The target is a lipocalin-like domain-containing protein from Flavobacteriaceae.

Target sequence: MKHIITISIIILTSCVGLKNVSNELAGKWECYHKELEDGTTKSTDLFSGEEFEYSCDGLIIELKSDFTGSESIGGITFEYKKNDSILNLGNRNYVIEKLTKTELVIRDYDSDGTNLSNFRQKFKKIE

Starting nanobody, numbered sequentially along the chain: QVQLVESGGGLVQAGDSLRLSCAASGLDSYHPEMGWFRQAPGREREFVASILLNGTKYYGTDSVKGRFAISRDNAKNTMYLQMNSLKPEDTAVYYCAALAESIADPEKLYWGQGTQVTVSS

All structures and effects on binding described here are computed predictions, not measurements.

What happens when the binder takes Y58->R and L99->Q? Y58, in CDR2, lies against target S48 and E50, while L99, in CDR3, touches target F47. The modelled interface deteriorates sharply, so the starting design stays. The nanobody shifts, Q99 hydrogen-bonds to the backbone of target L116 and S117, and R58 only grazes N115 and L116. Binder E33 and F37 also let go of target F47, suggesting that the new polar contacts poorly replace the cover around that ring.

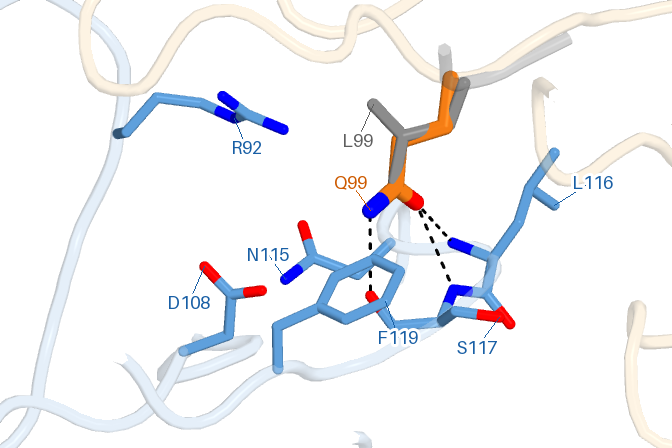
L99->Q near target N115, L116 and S117, with the old binder laid onto the new pose, the old side chain gray, the new one orange and target residues blue. Throughout, dashed lines are the polar contacts of just the one model drawn; a bond that most other predictions lack is treated as absent in the text.

How do Y30->G and E33->A fare in CDR1? Y30 has no lasting target contact, and E33 touches target F47 while sitting near the like-charged D45. The pair comes out behind in the prediction. A33 keeps the F47 contact without the repulsion, and G30 just brushes target D57. The contacts do not explain the loss, though glycine may loosen the loop.

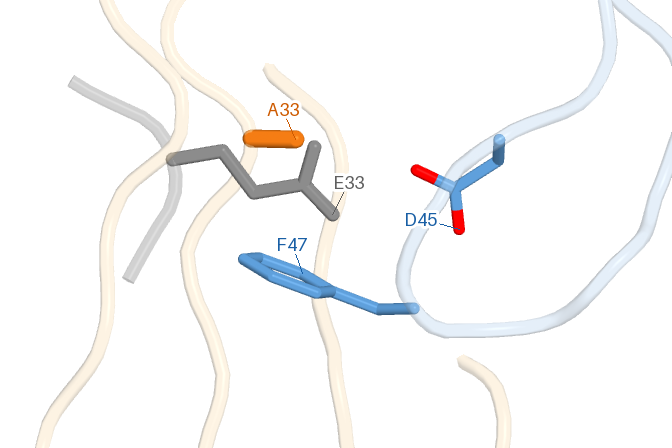
E33->A beside target D45 and F47.

What about P32->V with D105->Q? P32, in CDR1, makes no steady contact, while D105, in CDR3, hydrogen-bonds to target N91. The modelled interface improves, and this becomes the best design so far. Q105 rests against N91 and makes a backbone hydrogen bond to target R92. V32 stays clear of the target, but nearby Y30 now reaches target E71. Subtle changes in loop shape may be responsible, and neither substitution can be credited alone.

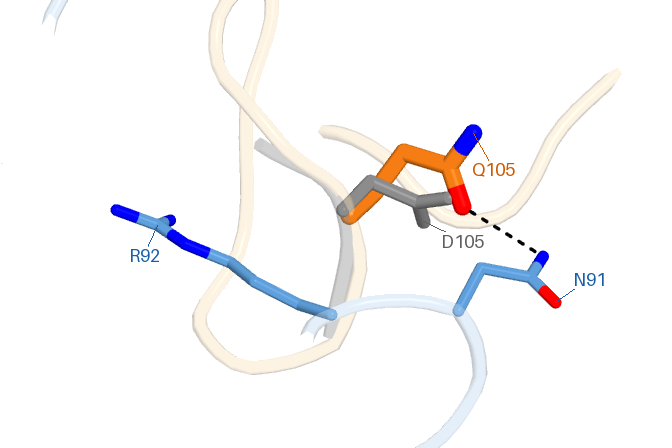
D105->Q with target N91 and R92.

What do the leucines of G35->L and A104->L do? G35, in CDR1, scarcely reaches target F47. A104, in CDR3, touches target F78 and pairs its backbone with N91. This round comes out behind the best design so far in the prediction. L35 meets target F47 and L104 adds I76 and L89, but binder Y30, E33 and F47 each lose a contact. The extra bulk may disturb the fit nearby.

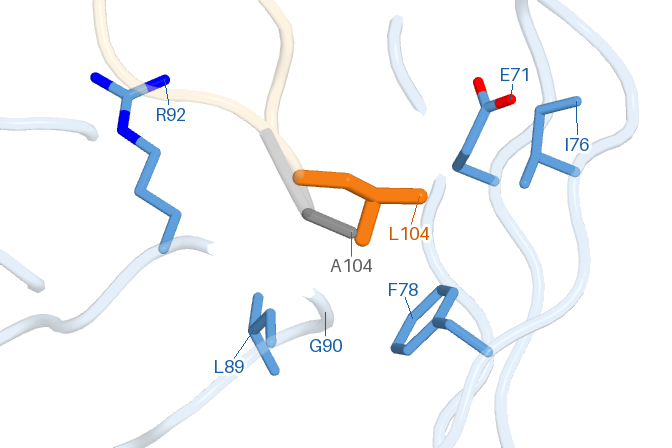
A104->L among target I76, F78, L89 and R92.

Where do Y30->A and S50->N lead? Y30 now leans on target E71 and I73, and S50, in CDR2, touches target F47. The combination is predicted to be damaging. N50 keeps its contact, but A30 has no steady partner and binder D28 leaves target I76. Losing the tyrosine's broad surface is a plausible cause, although asparagine may also fit less well.

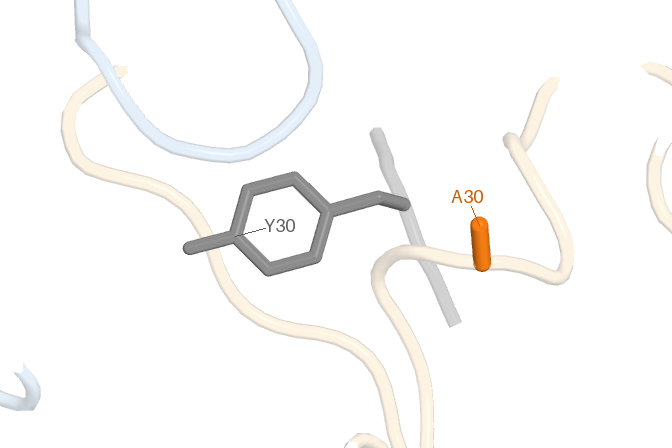
Y30->A, with the old binder laid onto the new pose and no target residue close enough to draw.

How does CDR3 respond to I103->V and L109->E? I103 nestles among target I61, E71, F78, L89 and Y94, while L109 lies against L46 and F47. The modelled interface deteriorates. V103 keeps its backbone hydrogen bond to Y94 but no longer packs against L89 or Y94, and E109 merely skims target L116. Both changes remove hydrophobic contact, which probably explains the decline.

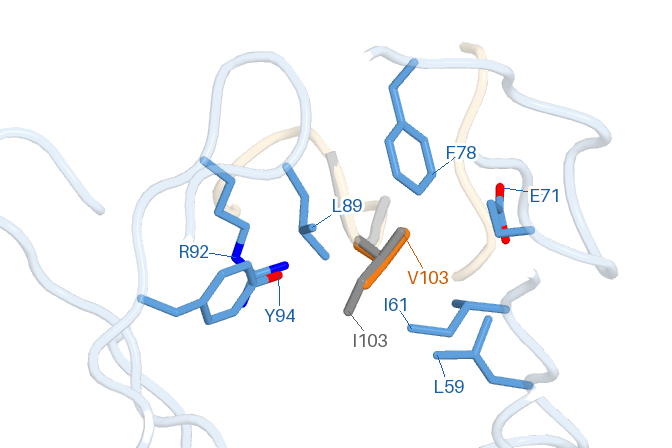
I103->V amid target I61, E71, F78, L89 and Y94.

What follows from S29->N and A97->F? S29, in CDR1, grazes target I76, and A97, in CDR3, sits against target F47. The design falls far behind in the prediction. N29 reaches target G74 and F97 still touches F47, but binder S50 loses that ring and Y30 loses target E71. A phenyl group may be too much for the space alanine occupied.

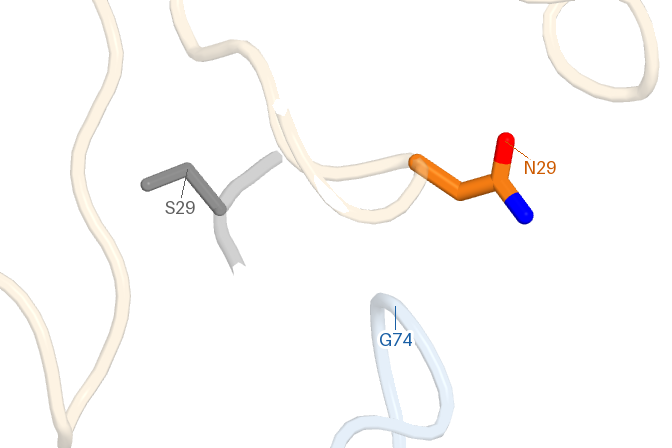
S29->N near target G74, with the old binder laid onto the new pose.

What is the effect of Y30->S with L99->F? Y30 contacts target E71 and I73, and L99 contacts L46 and F47. Together they are predicted to be very damaging. S30 makes no lasting contact. F99 touches target F47 and L116, while binder A97 loses F47 and Y58 loses target E50. The rigid ring may fit less well than leucine, compounding the loss of the tyrosine.

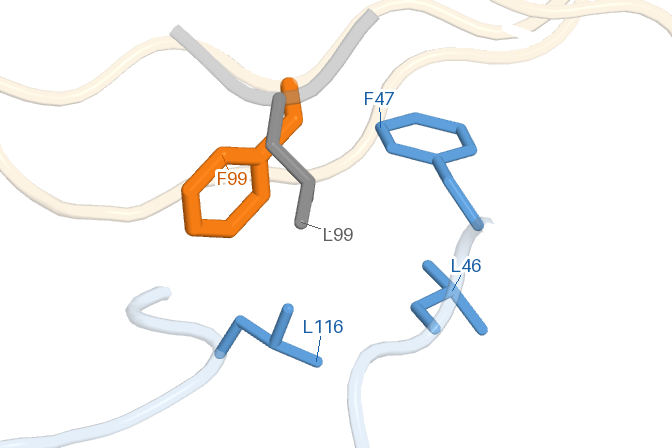
L99->F beside target L46, F47 and L116.

How does the model treat D28->Q and E101->L? D28, in CDR1, touches target I76, and E101, in CDR3, forms salt bridges with target K34 and R92. The modelled interface deteriorates badly. Neither new residue holds a steady contact, and binder P106 and E107 lose their packing against target N115 and L116. Leucine cannot pair with positive charges, so the missing salt bridges are the likeliest cause.

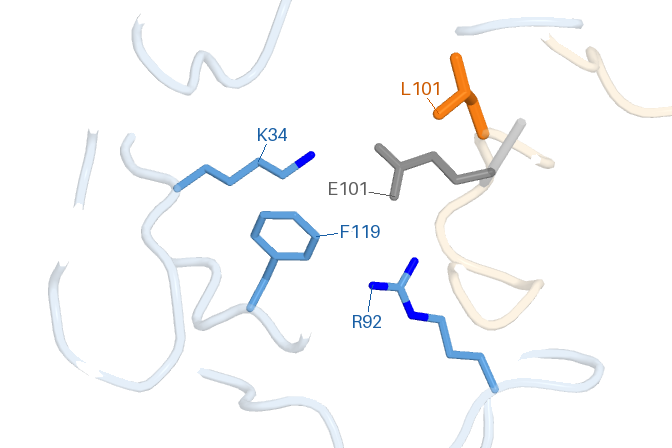
E101->L with target K34, R92 and F119.

What comes of shortening side chains with E33->D and S50->A? Both old residues touch target F47, with E33 also close to the acidic D45. The pair comes out behind in the prediction. Both replacements retain F47, and the close approach of like charges disappears. Elsewhere in CDR1, H31 gains target E71, I73 and I76 as D28 and Y30 lose them. That rearrangement may be the cost, but the contacts give no clear answer.

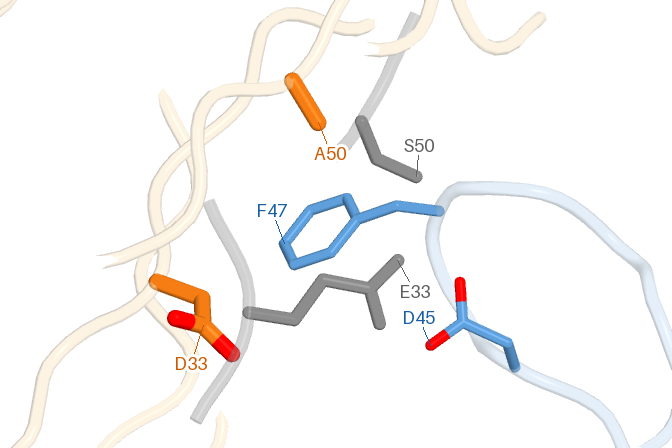
E33->D and S50->A next to target D45 and F47.

What changes with H31->P and L52->F? H31, in CDR1, has no steady contact in the best design so far, and L52, in CDR2, only brushes target D45. This round is predicted to be advantageous, and both substitutions are carried forward. F52 settles against D45, while P31 makes no lasting contact and binder D28 leaves target I76. The larger ring may fill a gap and proline may stiffen CDR1, but their contributions cannot be separated.

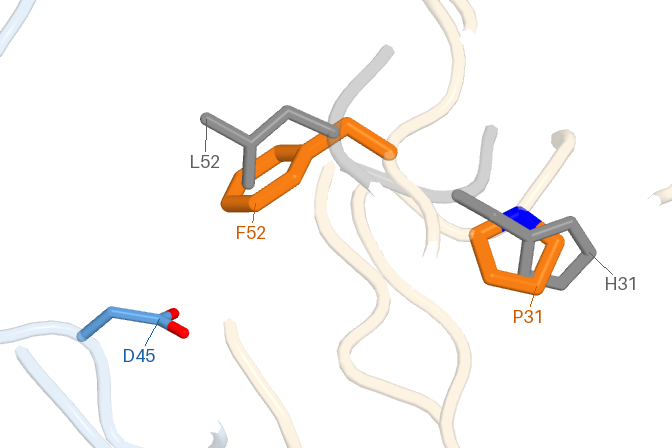
L52->F and H31->P, with target D45.

How do I103->W and A104->K sit in CDR3? I103 contacts target I61, E71, F78, L89 and F123, with backbone hydrogen bonds to E71 and Y94, while A104 touches F78. The new design comes out far behind in the prediction. W103 reaches target L59 but gives up F123 and the hydrogen bond to E71. K104 keeps its backbone pairing but loses F78. This largely hydrophobic patch seems to want a particular shape, with isoleucine fitting better than either valine or tryptophan.

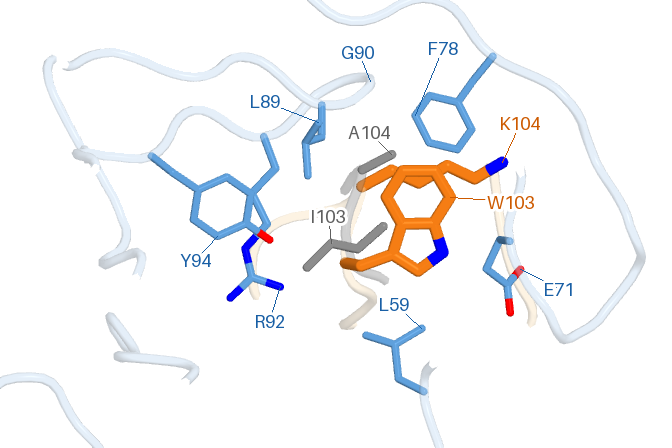
I103->W and A104->K among target L59, E71, F78, L89, R92 and Y94.

What do Y30->W and F52->S bring? At this stage Y30 lies against target G74, and F52 against D45. The modelled interface deteriorates. W30 keeps the G74 contact, whereas S52 has no steady partner. This fits the idea that a large side chain at 52 is useful, though tryptophan could share the blame.

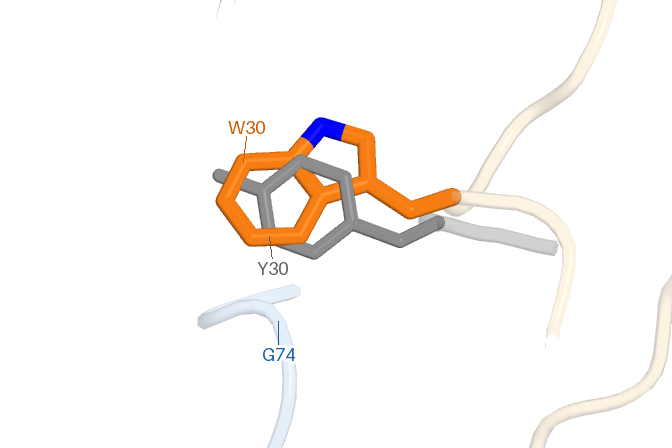
Y30->W beside target G74.

What about E101->D with L109->R? E101 forms salt bridges with target K34 and R92 and lies along R92 and F119, while L109 touches target F47. The substitutions are predicted to be severely damaging. D101 keeps the salt bridges but loses the packing, and binder A104 loses its backbone bond to R92. R109 still touches F47 and hydrogen-bonds to the backbone of target L46. Glutamate's length may matter along with its charge, and position 109 may prefer leucine to a charge of either sign.

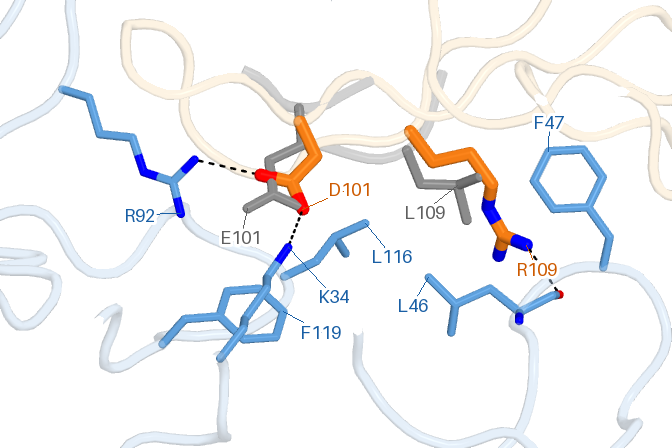
E101->D and L109->R with target K34, L46, F47, R92 and F119.

How do the hydroxyl groups of A97->S and L99->Y fare? Both old residues rest against target F47. The design comes out behind in the prediction. Both replacements keep F47 and Y99 adds target L46, but binder A104 loses its backbone bond to R92 and P106 loses N115. Changes at the base of CDR3 may displace the rest of the loop.

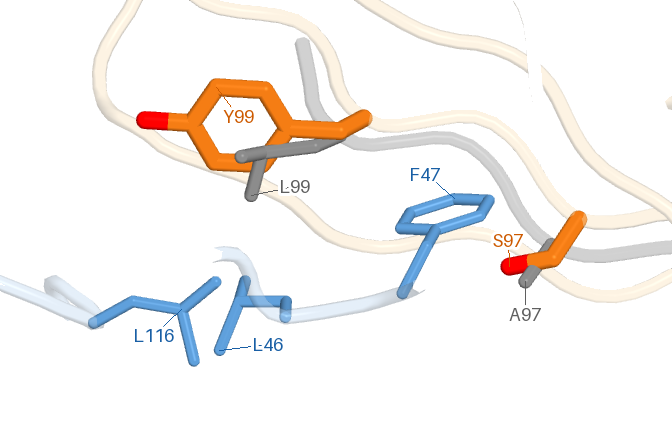
L99->Y and A97->S near target L46, F47 and L116.

The best design overall carries H31->P, P32->V, L52->F and D105->Q. It comes out far ahead of the start in the prediction, with a confidently modelled interface.

Final sequence: QVQLVESGGGLVQAGDSLRLSCAASGLDSYPVEMGWFRQAPGREREFVASIFLNGTKYYGTDSVKGRFAISRDNAKNTMYLQMNSLKPEDTAVYYCAALAESIAQPEKLYWGQGTQVTVSS

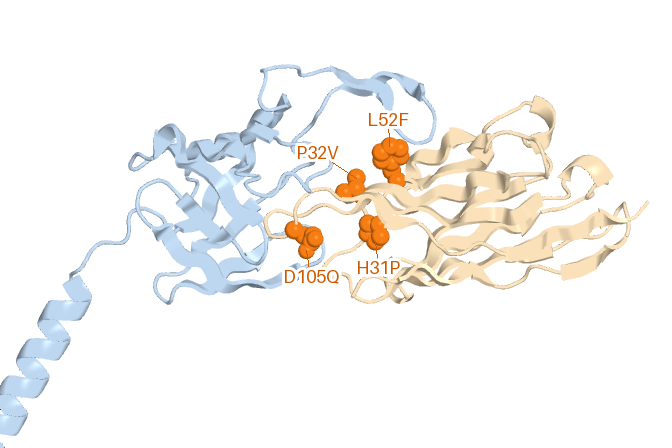
The final complex, with the target pale blue, the binder pale orange and side chains that differ from the start as orange spheres.

For this target, the predictions favor a binder that surrounds target F47 closely without crowding it. Binder E33, F37, F47, S50, A97, L99 and L109 provide that cover, with a small side chain preferred at 97 and leucines at 99 and 109. Nearby, Y58 lies against target S48 and E50, and an aromatic residue at 52 reaches D45. Tyrosine remains the preferred residue at 30.

The rest of the modelled interface depends mostly on CDR3. It favors glutamate at 101 for target K34, R92 and F119, isoleucine at 103 for the patch around I61, F78 and L89, and alanine at 104 with its backbone paired to N91 and R92. E107 and K108 add hydrogen bonds to target L116, S117 and T114.

The predictions argue against resizing 103, shortening or neutralizing 101, adding bulk at 35, 97 or 104, and placing polar or aromatic groups at 99 or charges at 109. Because substitutions always came in pairs, each of these preferences is an inference. The gains came from adjustments at the edge of the interface that left its central side chains in place.